Interviewer: The target is a 4Fe-4S binding protein from Actinomycetota, possibly a single domain of it: MSKDYAFSHDPKRCIKCYTCEIACKQWRGIDPGAFKLRRVYEVTTGSFPQVTRTFHSIACMHCPDAPCIPACSPGAISKNPADGIVRVDASKCNGCRECLEACPFSVPAFDSDGIMHLCDLCADRLAYGKQPICVEACPTHALRWRLSEKGCG

The starting nanobody, numbered sequentially along the chain, is: QVQLQESGGGLVMTGGSLRLSCAVSGRTSDTYPVAWFRQAPGKEREFVSGMIHPINLTYSADSVKDRFTISRDKTKNTVYLQMNSLKPEDTAVYYCAANDRRYEYYLGSPGFYKYWGQGTQVTVSS

A model of the two together, with the target as the first chain:
């Protein structure tokens, strides 16, 4: 029986510093620009002058029943039951963007060649007993991982 | 180019239920965010419930949050408002609204939404 790992993010602790986005790009060698695997969103609710702002850091949740997998007709997306990580085989991706439409979090990201990429839980860091770089870098600990929570919920 | 069409309104007794539909056309199925507003005669248009697909977040006005639920069917590109335990004060024209802004959202503000439907009448009788 596989374990499902997930990120969690506490909007009450988040200070909108974007450190998690930057750390992810630096660890994965991603150039500055729109292509990123982790994104911070700002949501304002209520009506002026009684408004509330929250911030949400989102990346691939490695869902238990990942809807991106059946949506990918070339079969480029799979989930390894042993580690629970959803991965992309770039050689099979045709750039159709169907996975983006299927993802409830809209996290599939496309590079300049139109190839889809996802967060991989920093699997290289996990191999050395370290946590994902975005969690390590979060100064308020708003971003956490390895909780036994619902993956997409 | 985005077009919204509401349906599902009608007359219902107090305590009853209705499900409103908002069909979205004119772009891909990633139209975000989407919200429901309502306007009773002689009153200002008010926020009812809204959702943001990329972060899977919903938010509802306090007066309806225990009774109304917003949801989405991506295969039909349709947003729903399930209205339970209806009261006469819920009587209004209900409007679906949407925007194609990303990353920064103002759910409760009518001025944030670029696209609006024609409205569907909900009447709750005693």

Designer: All structures and binding effects here are computational predictions, with no experimental measurement behind them.

Interviewer: The first round makes R101N and E104K in the binder's CDR3. Does this variant bind more tightly than the starting design?

Designer: Yes, it is predicted to bind much more tightly, and it becomes the template, the best design so far. E104 sits near the target's E42, acid beside acid, whereas K104 packs against that glutamate. Relieving the repulsion is a plausible reason, though the two replacements aren't separated. N101 grazes the target's Y41, where arginine had no steady contact, and the binder's Y103 also reaches target K36.

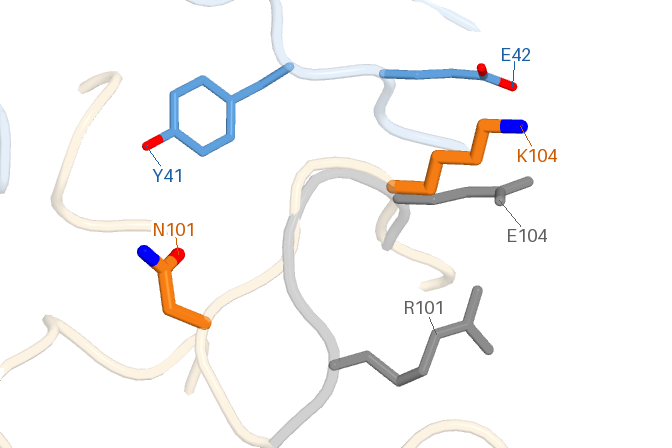
E104K and R101N beside target Y41 and E42, with old side chains gray, new ones orange and target residues blue. Dashes in these pictures mark polar contacts in a single prediction; only those that persist from model to model count as bonds in the text.

Interviewer: Is complex formation favoured or disfavoured by S29D in CDR1 with I55E in CDR2?

Designer: Strongly disfavoured in the prediction, so the template stays. I55 rests on the target's Y41, H56 and I58; glutamate abandons them for target P104 and F105. D29 trades target L100 for the acidic E101. A charge probably suits neither the largely nonpolar patch nor, being negative, a glutamate neighbour.

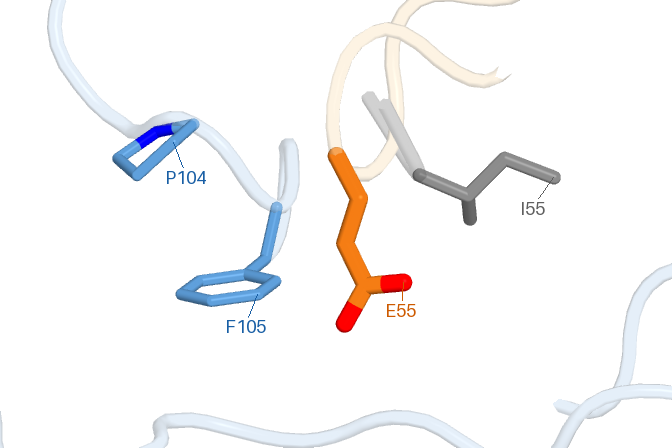
I55E near target P104 and F105, with the old binder laid onto the new pose.

Interviewer: Do Y59R in CDR2 and Y106F in CDR3 compromise binding relative to the template?

Designer: Yes, they are predicted to, and neither is kept. R59 still lies against the target's T45 and F106 against its T44, while the binder's Y103 loses target K36. Both replacements remove a tyrosine hydroxyl, but the contacts don't show which matters.

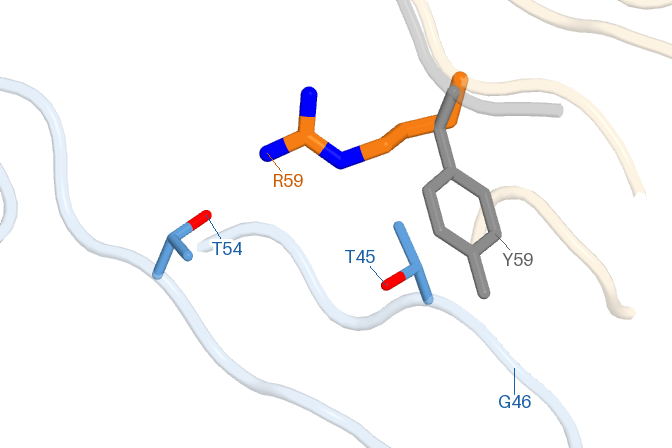
Y59R with target T45, G46 and T54.

Interviewer: Is Y59R together with H53V, also in CDR2, expected to be affinity-enhancing or affinity-reducing?

Designer: Expected to be strongly reducing, so the template stands. Valine, like histidine, only brushes the target's P104. R59 keeps target T45, and the binder's Y103 again loses target K36. The shared arginine is a suspect, but it doesn't appear alone in either round.

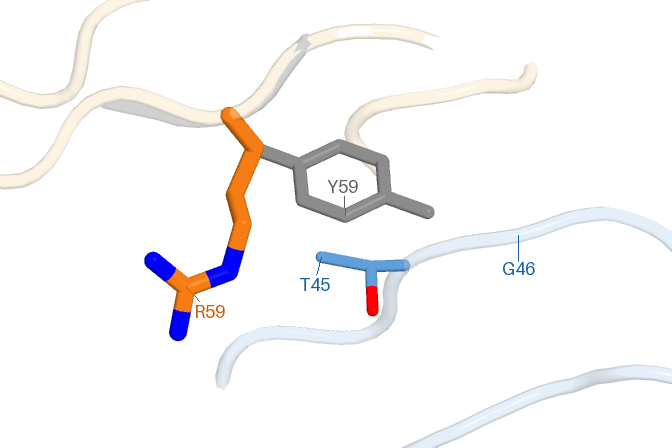
Y59R beside target T45 and G46.

Interviewer: Before I put H53F and CDR3's Y105S on the order sheet, do they hurt binding?

Designer: No, they are predicted to help, and this is the new template. S105 gives up the tyrosine's packing on target Y41 and V43 but keeps the backbone hydrogen bonds to target E42 and T44. That suggests the position works through its main chain, pairing with the target's strand. F53 just grazes target P104, and the binder's S29 gains a hydrogen bond to target E101. Neither replacement can take sole credit.

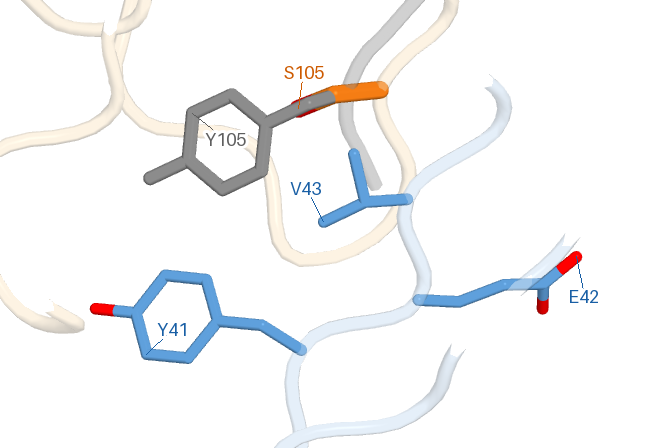
Y105S alongside target Y41, E42 and V43.

Interviewer: Classify Y32L, in CDR1, as affinity-enhancing, affinity-reducing or neutral.

Designer: Neutral in the prediction, and the template is unchanged. Y32 packs against the target's Y41 and hydrogen-bonds to it, while leucine makes no steady contact. The binder's S29 also loses its bond to target E101. Apparently these interactions contribute little overall.

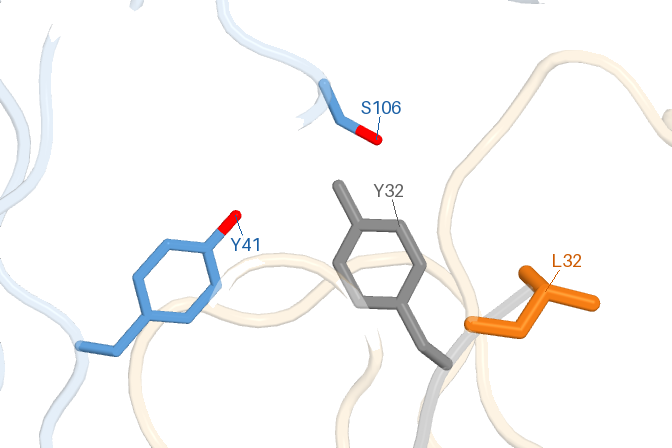
Y32L near target Y41 and S106.

Interviewer: With Y59S and CDR3's Y103H, does the binder hold the target more tightly than the template does?

Designer: No, predicted binding is weaker, and both are dropped. Y103 spreads across the target's K36, R39 and Y41; histidine retains only the backbone bond to target E42. S59 touches target T45 but no longer G46. Both smaller side chains cover less surface, which probably explains the loss.

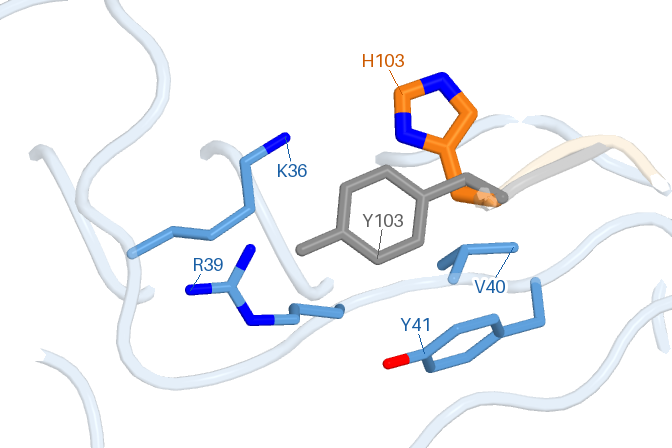
Y103H with target K36, R39, V40 and Y41.

Interviewer: Does P54V, in CDR2, favour or disfavour complex formation?

Designer: It is predicted to disfavour it, so proline stays. P54 nestles against the target's Y41, F105 and S106. Valine keeps F105 and finds I58, but leaves the other two. Other contacts shuffle, with the binder's K74 losing its hydrogen bond to the backbone of target C103. Proline's rigid ring may hold the loop in a shape that fits.

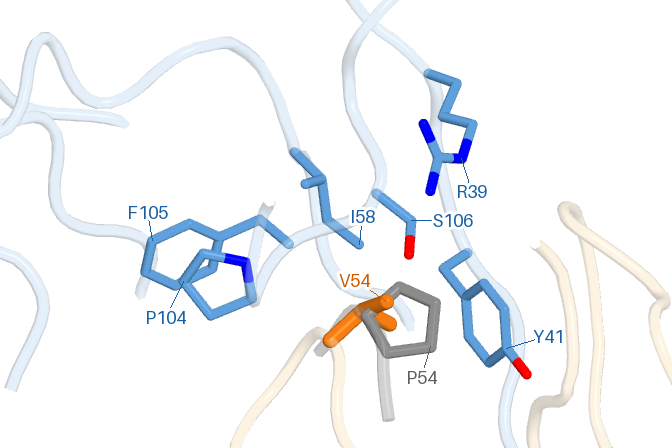
P54V among target R39, Y41, I58, P104, F105 and S106.

Interviewer: Does S29Y compromise binding?

Designer: No, it is predicted to roughly match the template, which stays. Serine touches the target's L100 and E101 and hydrogen-bonds to the latter. Tyrosine keeps only L100, while the binder's Y32 gains a bond to target S106 and its K74 loses the one to target C103. The position seems to tolerate bulk without profiting from it.

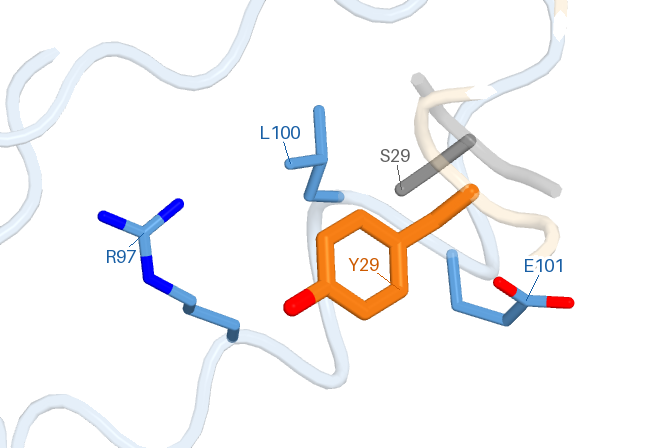
S29Y near target R97, L100 and E101.

Interviewer: Should we expect I52S in CDR2 with N101G to enhance or reduce affinity?

Designer: We should expect a large reduction, and the pair is discarded. S52 still meets the target's V43, but a small polar group is probably a poorer partner for valine than isoleucine is. G101 loses the light touch on target Y41 and may make CDR3 floppier. Either could be responsible.

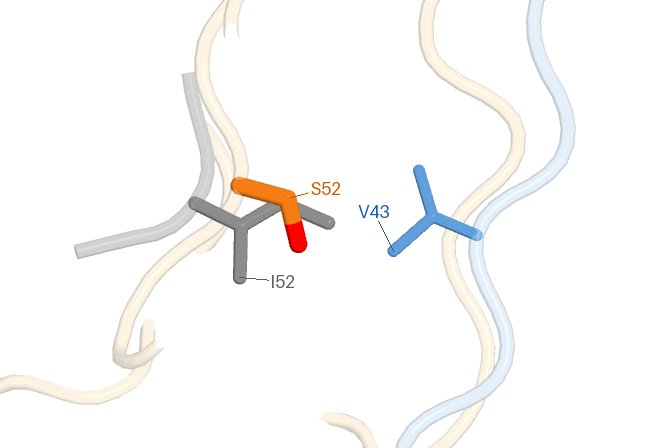
I52S beside target V43.

Interviewer: Before I order S29Q with CDR3's R102F, would binding suffer?

Designer: Yes, it is predicted to suffer, so we keep the template. Q29 stays against the target's L100 and E101 but lacks serine's hydrogen bond. F102 has no steady contact, where arginine skims target Y41. That hydrogen bond also disappears in the neutral rounds, so these contacts hardly explain the decline.

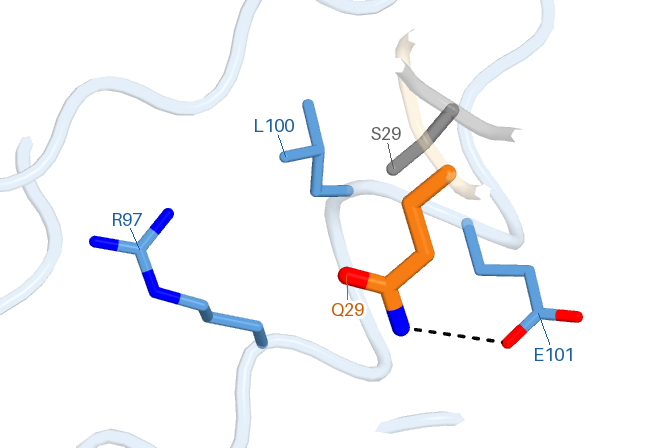
S29Q with target R97, L100 and E101.

Interviewer: How would you classify Y59W with Y106F?

Designer: As strongly affinity-reducing in the prediction; neither is carried forward. W59 covers the target's T45 and G46 as tyrosine does, and F106 adds target V51 to its contact with T44. Touching more residues is no guarantee of a better fit. The missing hydroxyls or tryptophan's bulk might be the cause.

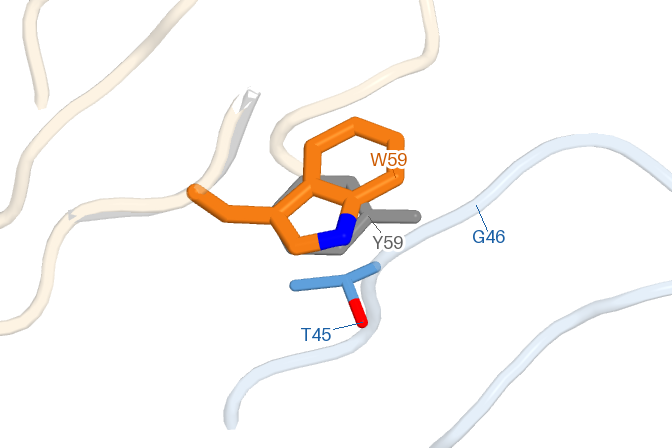
Y59W against target T45 and G46.

Interviewer: Does a variant with Y59F and K104T bind more tightly?

Designer: No, it is predicted to be far weaker, and the template remains. The pair alters the tyrosine on target T45 and G46 and removes the lysine beside target E42. The complex can't be modelled with confidence, so I can't say what the new side chains touch.

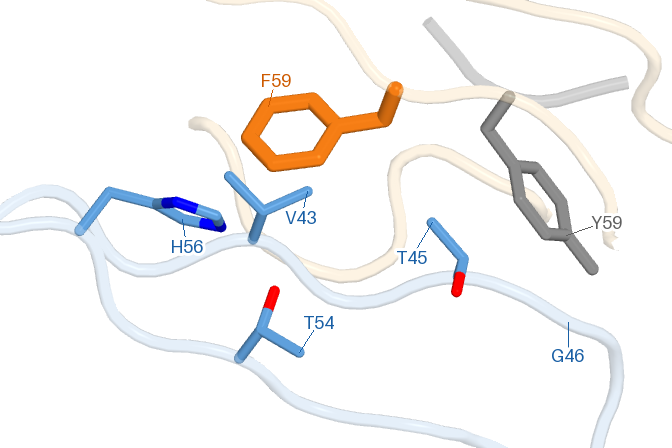
Y59F with target V43, T45, G46, T54 and H56.

Interviewer: And is complex formation favoured or disfavoured by Y59F alone?

Designer: Heavily disfavoured, according to the prediction, so tyrosine stays. Phenylalanine keeps the target's T45 but exchanges G46 for V43. The binder's L57 loses that same V43, and its P54 loses target F105. Only a hydroxyl has been removed, so I infer that it anchors the ring near target G46. Arginine, serine and tryptophan can't present a hydroxyl in that place either.

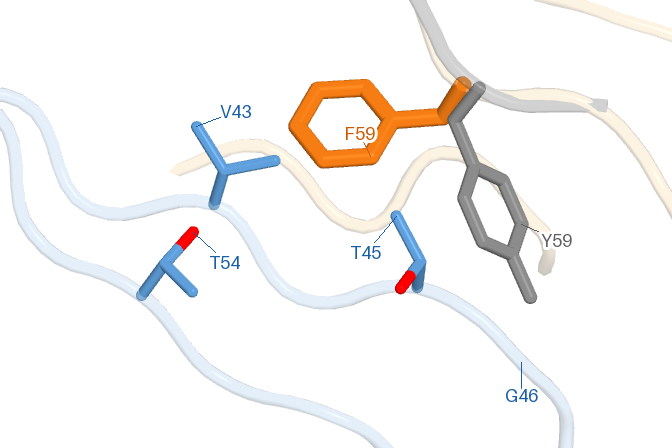
Y59F near target V43, T45, G46 and T54.

Interviewer: Is binding compromised by P54W?

Designer: Yes, the prediction is worse, and it isn't kept. Tryptophan keeps the target's Y41 and F105 and reaches H56 and I58, but leaves S106, and the pose shifts. The binder's I55 comes off target Y41, and its S29 off target L100 and E101. As with valine, the fit around proline seems to be disturbed.

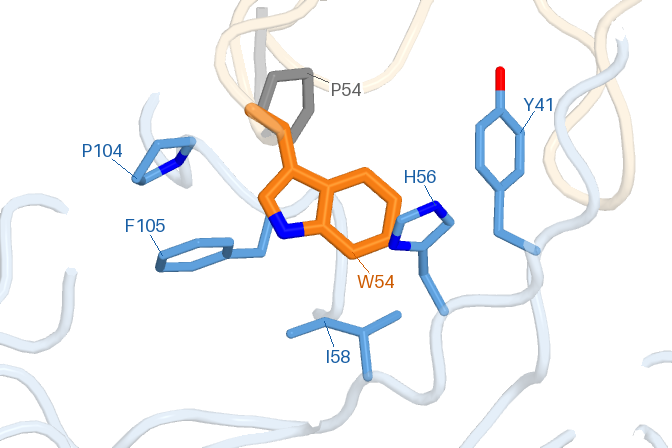
P54W among target Y41, H56, I58, P104 and F105, with the old binder laid onto the new pose.

Interviewer: Is Y59S with CDR3's L107T expected to enhance affinity or reduce it?

Designer: Expected to reduce it sharply, leaving the template in place. L107 lies on the target's V43 and makes a backbone bond to its T44, close to where Y59 sits. Shrinking both may strip too much cover from that strand, but the variant's pose is too uncertain to confirm it.

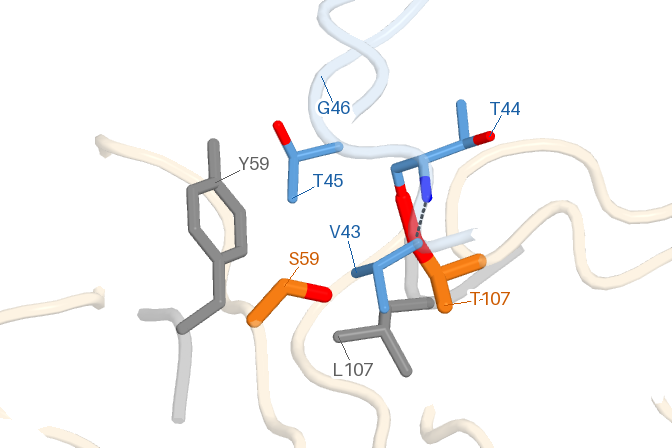
L107T and Y59S with target V43, T44, T45 and G46.

Interviewer: Before F53W goes on the order sheet, does it hurt binding?

Designer: No, it is predicted to help, and it becomes the template. Phenylalanine only skims the target's P104; tryptophan skims both P104 and S106, and the binder's I52 gains packing on target Y41. The larger ring may settle CDR2 against the target, though such light contacts explain the gain only partly.

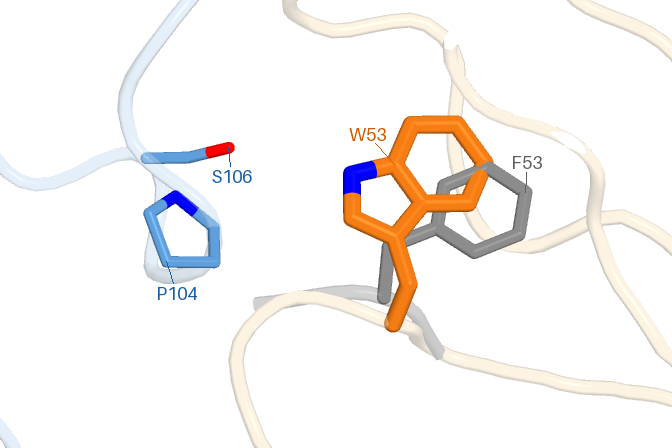
F53W beside target P104 and S106.

Interviewer: Classify P54V with I55L: enhancing, reducing or neutral?

Designer: Strongly reducing, by prediction, so both are dropped. V54 keeps the target's F105 and S106, and L55 adds target I58 to Y41 and H56. However, the binder's Y32 and I52 both lose target Y41. Valine alone was already unfavourable in an earlier template, and leucine's different branching may further unsettle the packing.

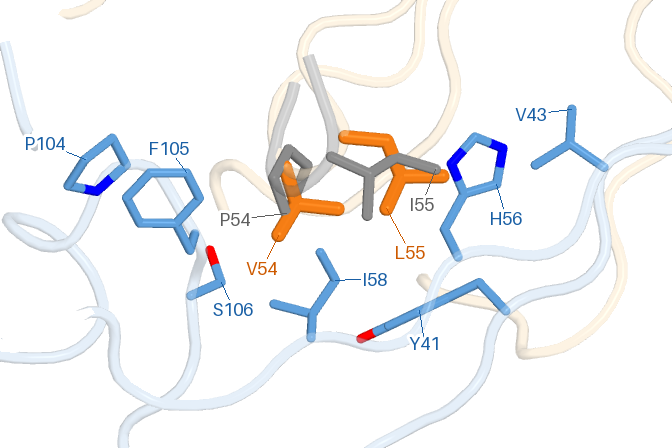
I55L and P54V among target Y41, V43, H56, I58, P104, F105 and S106.

Interviewer: Which design comes out best overall?

Designer: The one carrying H53W, R101N, E104K and Y105S. It has a confidently modelled interface and is predicted to bind far better than the start. Its sequence is: QVQLQESGGGLVMTGGSLRLSCAVSGRTSDTYPVAWFRQAPGKEREFVSGMIWPINLTYSADSVKDRFTISRDKTKNTVYLQMNSLKPEDTAVYYCAANDNRYKSYLGSPGFYKYWGQGTQVTVSS

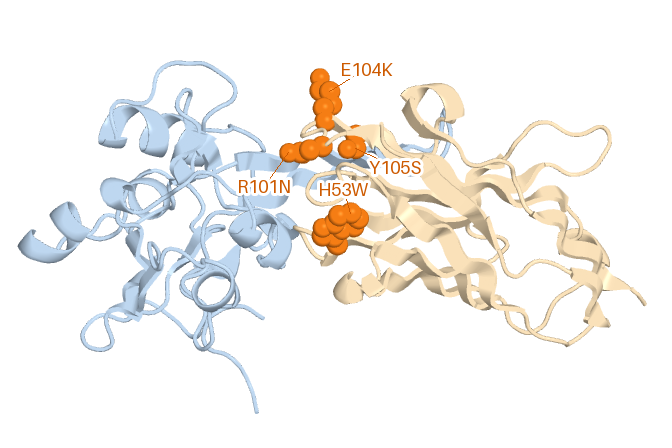
The whole final complex, with the target pale blue, the binder pale orange and side chains that differ from the start as orange spheres.

Interviewer: What does this target want from a binder?

Designer: The predictions favour a CDR3 that runs along the target's strand, with binder positions 103, 105 and 107 making backbone hydrogen bonds to target E42 and T44. Serine suffices at 105. The best design keeps Y103 over target K36, R39 and Y41, Y106 on target T44 and L107 on target V43 and T45, and places lysine at 104 beside target E42.

In CDR2, they favour tyrosine at 59, the clearest requirement, which hydrogen-bonds to the backbone of target G46 in the best design. They also favour proline at 54, a large aromatic at 53, and isoleucines at 52 and 55 against target Y41, V43 and H56. The binder's framework K74 adds bonds to the backbone of target E101 and C103, while CDR1 positions 29 and 32 look more forgiving.

They argue against replacing the binder's Y59 or P54 and, from paired replacements only, against acids facing target E42 or E101 and small polar or charged side chains in the nonpolar contacts.